Scientist: A tryptophan stands out on one strand of our target, a DUF3805 domain-containing protein from Planctomycetota. The target sequence is: MPATFEALGLKFLYPDNWKIAERASDEGIEGTTFDLPTGGFFSIERARGLASNDELIENIQAAIAKEYGEVEVDPVEMDDALPGEQTVDFRFYYLDLVIVSRLMIARIDDWKFVIQMQAESRDFEANELVMAAILKQIRG

The starting antibody Fv, numbered sequentially along each chain, is: VH: QVQLVQSGAEVKKPGASVKVSCKASGYTFTWYEIHWVRQAPGQGLEWMGRIYPTSGDTKYAPRLQDRVTMTRDTSTSTVYMELSSLRSEDTAVYYCARFTIIGLSYWGQGTTVTVSS VL: DVVMTQSPLSLPVTLGQPASISCKSSQSLLDSSGSNQLNWFQQRPGQSPRRLIYEASNRSSGVPDRFSGSGSGTDFTLKISRVEAEDVGVYYCMQQLEYPLTFGQGTRLEIK

Co-folded model of the target and the binder:
């Protein structure tokens, strides 16, 4: 049974076993993180200012590297990408597990969104279509 | 309907400060940046800085960063721009404008600030 | 700072004739995703600026199709296919690739 997310100027259905994470963010007005039942997360956030796609990618890469060490960055070509949109995958190890983090920079109306899903590789594969379905709903 | 309504004209002496307000309506105030741009008489446009209404975070033009302060009041959906240590070359029309990745889409009506002795 | 240079600075045009305004930047305005971070504005006498074009070539809502933008990298052009009396004013290009945002000097369009 899907749940409904309606905030950030967005509306979409998501799995009802994903839980909105508690966090000490700046009111949650700019973004939301969901905990996946298997230990990963899905997050969506409005990008601010003139931060370039490269800056956004580099900041996340640096955060992953600081926490987990060496990270592989792979561009992902999306058939339905709009001008200014970009997708990259980060791959790294944690306790012998392969972790995949997909970062999508998406353009919705007048806003740029940073959408991220991170999970162990098999859990990532199981949820990859859910992420794609959410993006399709956001675009309409 | 998106509107940005600015405070009225000001006449100031050199060395004083001016604080211009920009009240937003017709949209969710905290979702959009507000930028400030000024235009001296007969001159072009000069970007002054911007503010994020949610956090109050600011970025200023380097030429002005020692003298400009931008603030906001989310309860009244209003942004403020204060320019201190005024000089005659600060005489201008001051505009607020709403910013997104597609640029400065909605502009206030402008506020004339005249600095004269 | 990115320097934006417009030409001509003064543009007298006969009603119904085309007009063309050039804007050149001191560095490429292509961002990492291939989008040109260049806007065009119109300022009619006594009014606030109005955005005409964003990302070099996209018309804003409500802008007549006689306005078009083109160019990439450092060289950009605003064209008006047939100038009307209401087009009198000053036209500015602006870059938003990096802070501080910077404008061209403006091109004054007048009916002769």
């Amino acid at each position: 049974m899907p749940a409904t997310f309606e905030a950030l100027g967005l509306k979409f259905l998501y799995p009802d076993n994903w839980k909105i994470a508690e966090r000490a963010s700046d009111e949650g007005i700019e973004g939301t993180t969901f905990d996946l039942p298997t230990g990963g997360f899905f997050s969506i956030e409005r990008a601010r200012g003139l931060a370039s796609n490269d800056e956004l990618i580099e900041n996340i890469q640096a955060a992953i590297a600081k926490e987990y060490g060496e990270v592989e960055v792979d561009p992902v070509e999306m058939d339905d990408a709009l001008p200014g949109e970009q997708t990259v995958d980060f791959r790294f190890y944690y306790l012998d597990l392969v972790i995949v983090s997909r970062l999508m920079i998406a353009r919705i109306d007048d806003w740029k969104f940073v959408i991220q899903m991170q999970a162990e590789s098999r859990d990532f594969e199981a949820n990859e279509l859910v992420m794609a379905a959410i993006l399709k709903q956001i675009r309409g | 309907q998106v509107q940005l309504v600015q405070s009225g004209a000001e006449v100031k002496k050199p060395g004083a400060s001016v604080k211009v307000s920009c009240k937003a309506s017709g949209y969710t105030f905290t979702w959009y940046e507000i930028h400030w741009v000024r235009q001296a008489p007969g001159q072009g446009l000069e970007w002054m800085g911007r503010i994020y209404p949610t956090s109050g975070d600011t970025k200023y033009a380097p030429r002005l960063q020692d003298r400009v302060t931008m603030t906001r009041d989310t309860s009244t959906s209003t942004v403020y721009m204060e320019l201190s240590s005024l000089r005659s070359e600060d005489t201008a029309v001051y505009y607020c404008a709403r910013f997104t990745i597609i640029g400065l889409s909605y502009w206030g009506q402008g506020t004339t600030v005249t600095v004269s002795s | 700072d990115v320097v934006m240079t417009q030409s001509p600075l003064s543009l007298p045009v006969t009603l119904g004739q085309p007009a063309s305004i050039s804007c050149k930047s001191s560095q490429s305005l292509l961002d990492s995703s291939g989008s040109n971070q260049l806007n065009w504005f119109q300022q009619r006498p006594g009014q606030s600026p109005r955005r005409l074009i964003y990302e070099a070539s996209n018309r804003s809502s409500g802008v007549p199709d006689r306005f078009s933008g083109s160019g990439s990298g450092t060289d950009f052009t605003l064209k008006i296919s047939r100038v009307e009396a209401e087009d009198v004013g000053v036209y500015y290009c602006m870059q938003q690739l990096e802070y501080p945002l910077t404008f061209g000097q403006g091109t004054r369009l007048e009916i002769k």

How do they meet?

Colleague: That residue, target Trp111, lies against heavy-chain Trp31, Tyr32 and Ile101. Every structure here, and every verdict on binding, is computed rather than measured.

Scientist: Heavy-chain Thr54, in CDR-H2, hydrogen-bonds to target Glu30. If we make T54R, do we lose affinity?

Colleague: Yes, predicted affinity falls. Arginine might seem a natural partner for glutamate, but the mutant has no reliable pose to explain the loss.

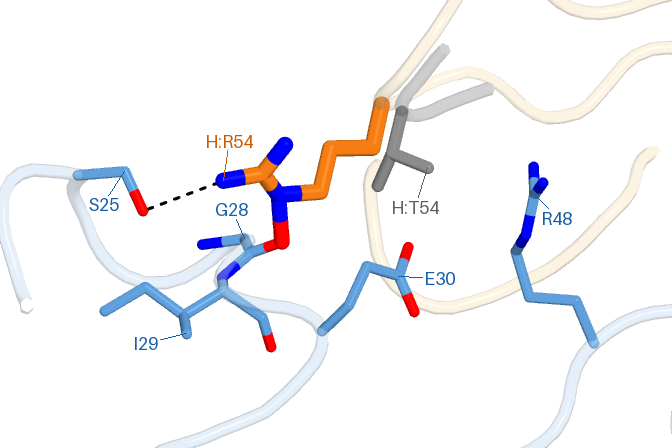
Heavy-chain T54R near target Glu30 and Arg48, with the old side chain gray, the new one orange and target residues blue. Throughout, dashed lines are the polar contacts of just the one model drawn; some don't hold up in repeat predictions, and the text doesn't count them.

Scientist: Is heavy-chain T54Y, replacing that same partner of Glu30, deleterious to binding?

Colleague: Yes, it is predicted to be, so threonine stays. The pose is again uncertain; perhaps a rigid ring fits poorly against this target loop.

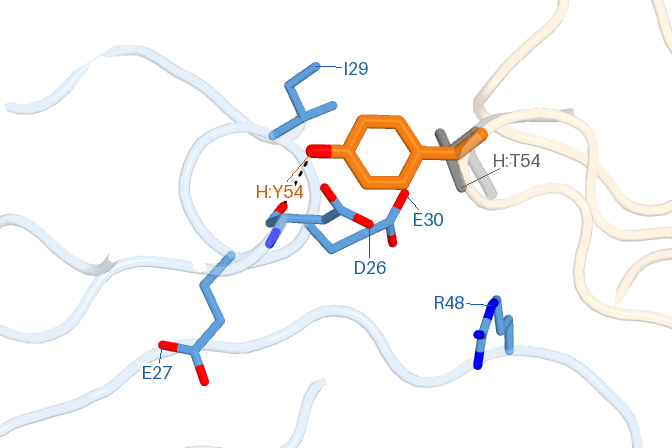
Heavy-chain T54Y near target Asp26, Glu27 and Glu30.

Scientist: Light-chain Tyr99, in CDR-L3, rests on target Leu50. Does Y99M cost us anything?

Colleague: Yes, a great deal of predicted binding is lost. No dependable structure emerges, but the leucine may need a broad ring that flexible methionine cannot imitate.

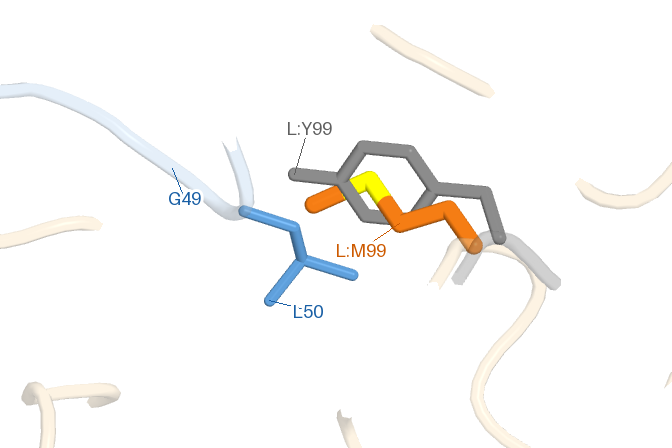
Light-chain Y99M, overlaid on the parent's pose, with target Gly49 and Leu50.

Scientist: Light-chain Ser35, in CDR-L1, grazes target Pro83 and Gly84. If we make S35I, do we lose affinity?

Colleague: No, we gain it in the model, and this mutant becomes the parent. Isoleucine settles against Gly84. Glycine leaves its backbone accessible, and a larger nonpolar side chain probably covers it better.

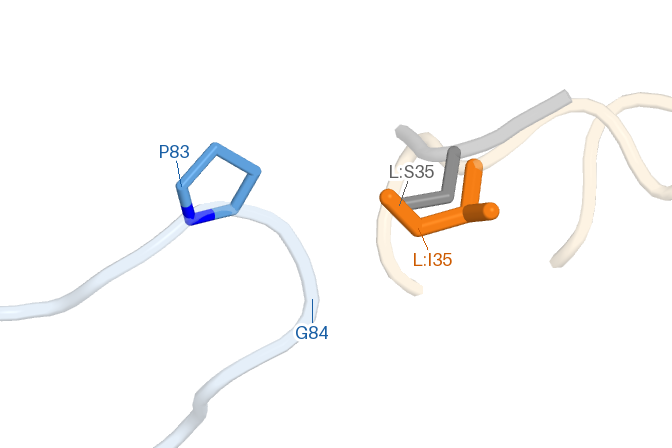
Light-chain S35I beside target Pro83 and Gly84.

Scientist: Heavy-chain Phe99, in CDR-H3, presses on target Leu50. Is F99M deleterious?

Colleague: Yes, computed binding weakens. Methionine keeps no lasting contact with the target, suggesting that shape matters here as well as hydrophobicity.

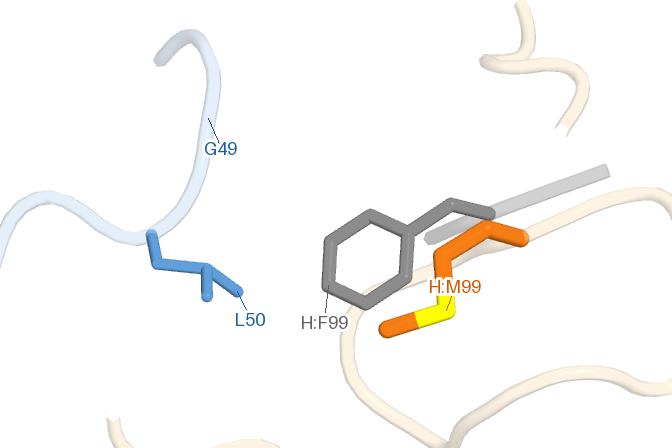
Heavy-chain F99M beside target Gly49 and Leu50.

Scientist: In this parent, heavy-chain Thr54 touches target Gly28, while Ile101, in CDR-H3, lies against target Arg107, Asp110, Trp111 and Lys112. Does T54Q/I101Y cost us anything?

Colleague: Yes, predicted binding drops. Gln54 meets target Glu30, and light-chain Ser32 gains a hydrogen bond to target Asp54. Tyr101 keeps Arg107 and Lys112 but loses Asp110 and Trp111. The ring may suit that spot less well, though either change could be responsible.

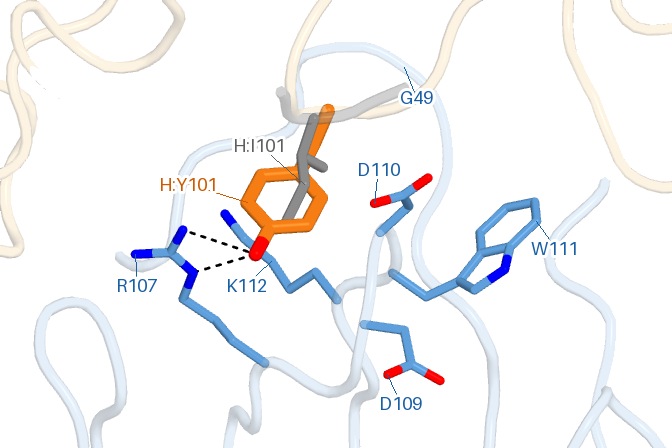
Heavy-chain I101Y among target Arg107, Asp110, Trp111 and Lys112.

Scientist: Heavy-chain Glu33, in CDR-H1, hydrogen-bonds to the backbone of target Gly49. If we make E33S, do we lose affinity?

Colleague: Yes, expected affinity falls steeply. The complex cannot be placed with confidence, but serine is plausibly too short to reach that backbone.

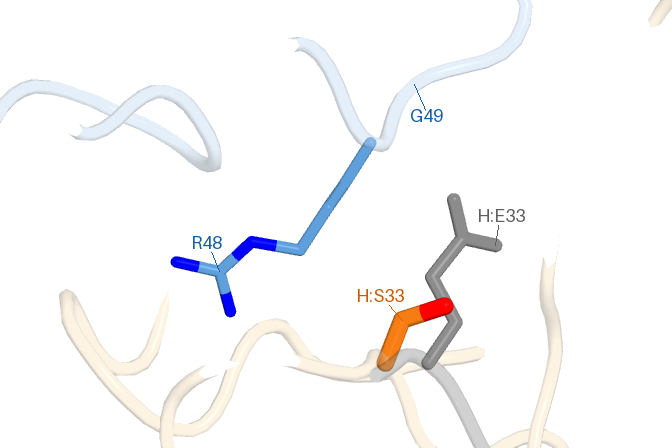
Heavy-chain E33S near target Arg48 and Gly49.

Scientist: Light-chain Tyr99 still contacts target Leu50. Is Y99M deleterious with light-chain Ile35 present?

Colleague: Yes, severely so in the prediction, again without a trustworthy pose. The CDR-L1 gain apparently cannot make up for the missing tyrosine.

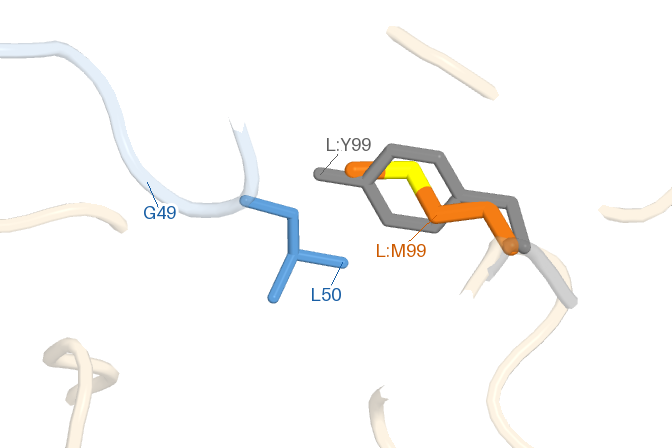
Light-chain Y99M beside target Gly49 and Leu50.

Scientist: Heavy-chain Ile102, in CDR-H3, leans on target Asp110. Does I102Y cost us anything?

Colleague: No, it gains predicted binding and joins the parent. Tyrosine hydrogen-bonds to the backbone of target Asp109. Heavy-chain Tyr32 now touches and hydrogen-bonds to Asp110, and the backbone of heavy-chain Trp31 bonds to target Trp111. A hydrogen-bond donor probably suits this acidic loop better than plain hydrocarbon, and may help seat its neighbours.

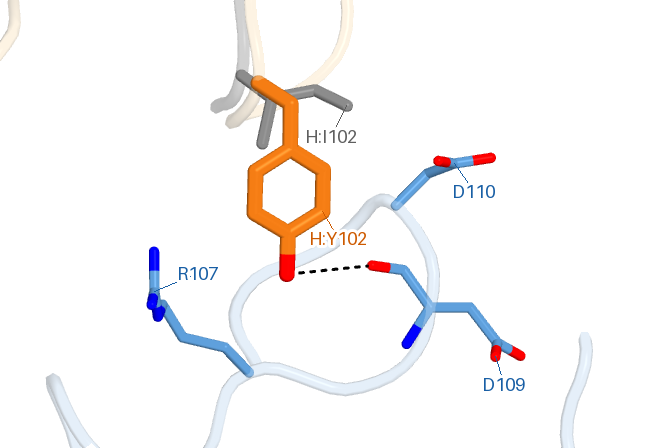
Heavy-chain I102Y near target Arg107, Asp109 and Asp110.

Scientist: Heavy-chain Thr54 still sits against target Gly28. If we make T54K, do we lose affinity?

Colleague: No, modelled affinity is roughly kept, and the parent stays as it is. Lysine forms a salt bridge with target Glu30, and heavy-chain Arg98 forms one with target Asp110. However, heavy-chain Tyr52 loses its hydrogen bond to the target's Gly49 backbone, so the effects may cancel.

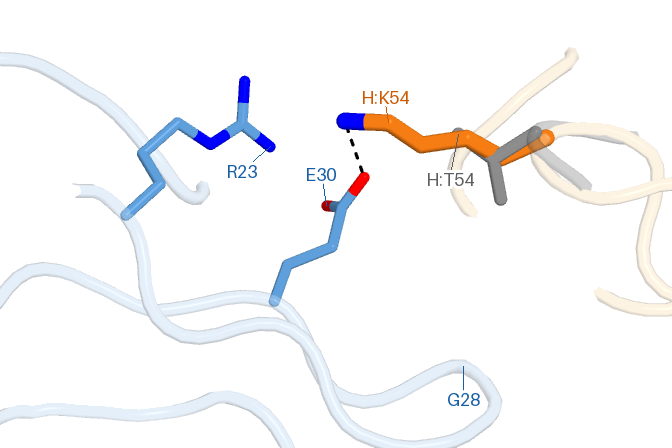
Heavy-chain T54K near target Arg23, Gly28 and Glu30.

Scientist: Heavy-chain Tyr32, in CDR-H1, hydrogen-bonds to target Asp110 and lies against it and Trp111. Heavy-chain Arg98, in CDR-H3, only brushes Asp110. Is Y32R/R98K deleterious?

Colleague: Yes, predicted binding is far weaker, with no credible pose. Losing tyrosine's ring and hydroxyl could outweigh any attraction between arginine and aspartate, but the two changes cannot be separated.

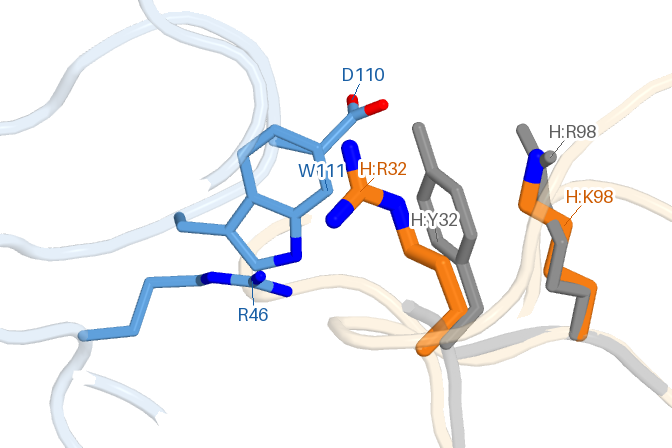
Heavy-chain Y32R/R98K, overlaid on the parent's pose, with target Arg46, Asp110 and Trp111.

Scientist: Light-chain Leu101, in CDR-L3, skims target Leu50, much as heavy-chain Arg98 skims Asp110. Does R98N/L101M cost us anything?

Colleague: Yes, much of the computed binding is lost. Asn98 has no stable target contact, and Met101 still only skims Leu50. Heavy-chain Arg72 gains a salt bridge to target Glu27, while light-chain Ser32 loses a hydrogen bond to the target's Asp54 backbone. These contacts hardly explain so large a drop; either original residue might support loop shape.

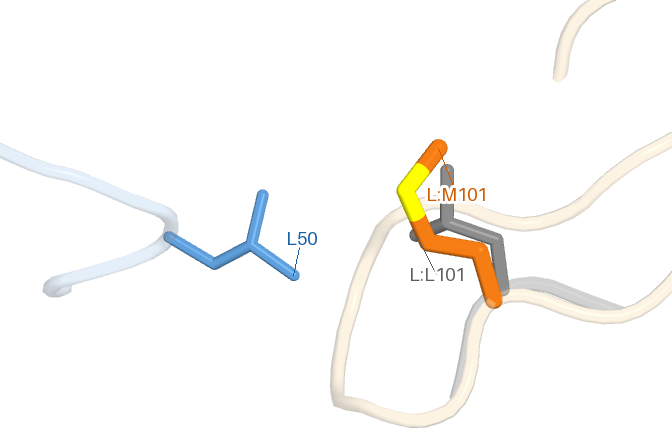
Light-chain L101M beside target Leu50.

Scientist: Heavy-chain Thr54 touches target Gly28, and light-chain Gln37, in CDR-L1, has no consistent target partner. If we make T54K/Q37Y, do we lose affinity?

Colleague: No, predicted affinity rises, and both changes enter the parent. Tyr37 rests on target Ser52 and hydrogen-bonds to target Lys112 and the Asn53 backbone. Lys54 lies along the target's acidic loop, bridging to Glu30 and bonding to the Ser25 and Asp26 backbones, though it approaches the like-charged Arg46.

Heavy-chain Tyr52 trades its bond to target Gly49 for one to Glu30, and heavy-chain Phe99 reaches Gly49. Heavy-chain Tyr102 and light-chain Ser32 lose their bonds to the target backbone. Since T54K alone is about neutral, the gain likely comes from Tyr37, by itself or in cooperation with lysine.

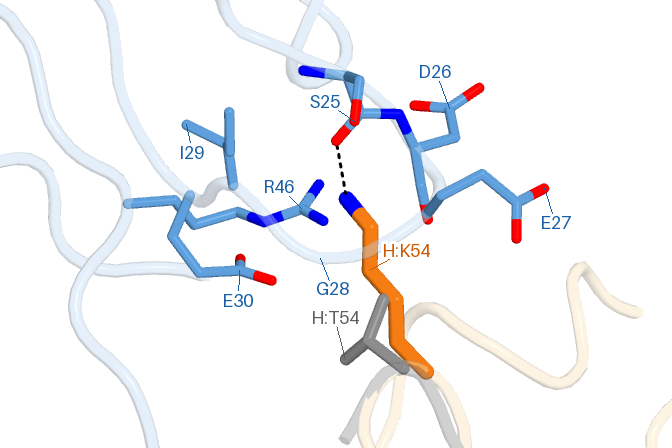
Heavy-chain T54K among target Ser25, Asp26, Glu27, Glu30 and Arg46.

Scientist: Heavy-chain Phe99 now covers target Gly49 and Leu50. Light-chain Asp31, in CDR-L1, hydrogen-bonds to the target's Asn53 backbone but touches its like-charged Asp54. Is F99T/D31N deleterious?

Colleague: Yes, it is predicted to be very damaging, and the pose is unresolved. Asparagine should ease the repulsion, so I suspect the lost ring, in keeping with F99M. Neither change is tested alone, though.

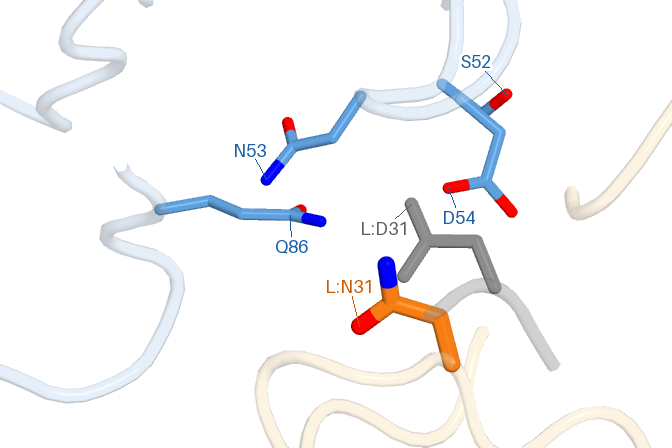
Light-chain D31N near target Ser52, Asn53, Asp54 and Gln86.

Scientist: Heavy-chain Tyr52, in CDR-H2, hydrogen-bonds to target Glu30 and lies against it and Arg48. Does Y52E cost us anything?

Colleague: No, predicted binding holds about level, and the parent keeps tyrosine. Glutamate forms a salt bridge with Arg48, and heavy-chain Lys54 no longer crowds target Arg46. That may just repay the lost tyrosine contacts.

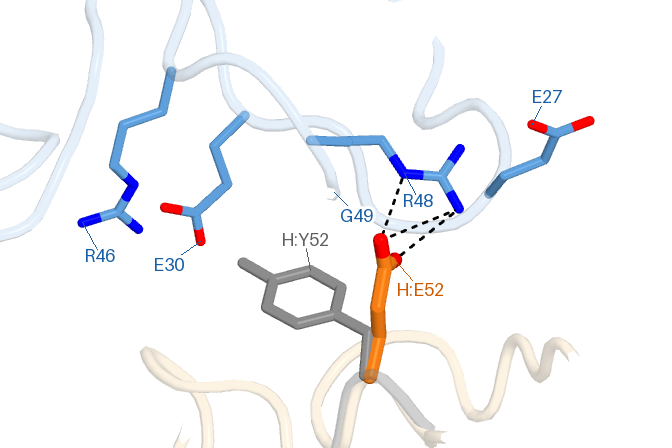
Heavy-chain Y52E near target Glu30, Arg46 and Arg48.

Scientist: Which design ranks highest overall?

Colleague: The one with heavy-chain T54K/I102Y and light-chain S35I/Q37Y. It has a confidently modelled interface and is predicted to bind far better than the start. Its sequence is: VH: QVQLVQSGAEVKKPGASVKVSCKASGYTFTWYEIHWVRQAPGQGLEWMGRIYPKSGDTKYAPRLQDRVTMTRDTSTSTVYMELSSLRSEDTAVYYCARFTIYGLSYWGQGTTVTVSS VL: DVVMTQSPLSLPVTLGQPASISCKSSQSLLDSSGINYLNWFQQRPGQSPRRLIYEASNRSSGVPDRFSGSGSGTDFTLKISRVEAEDVGVYYCMQQLEYPLTFGQGTRLEIK

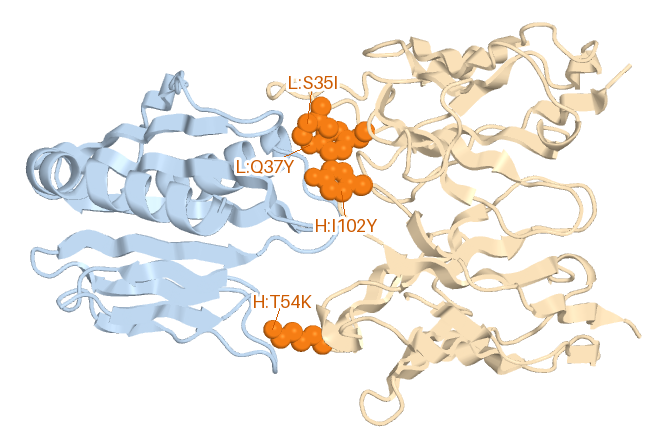
The whole final complex, with the target pale blue, the binder pale orange and side chains that differ from the start as orange spheres.

Scientist: What does this target want from a binder?

Colleague: The predictions favor aromatic rings around target Leu50, from heavy-chain Phe99 and light-chain Tyr99. Around target Asp110 and Trp111, they favor heavy-chain Trp31, Tyr32 and the branched Ile101, with tyrosine at 102, although its hydrogen bond does not persist. On the light chain, they favor nonpolar Ile35 over target Gly84, a ring that also hydrogen-bonds at 37, and acidic Glu55 opposite target Arg107.

Heavy-chain 52 accepts tyrosine or glutamate. Heavy-chain 54 accepts threonine or lysine, but disfavors arginine and tyrosine, so charge alone is a poor guide. The predictions also argue against methionine in place of either ring at Leu50, against shortening heavy-chain Glu33 to serine and, on the weaker evidence of paired changes, against replacing heavy-chain Arg98.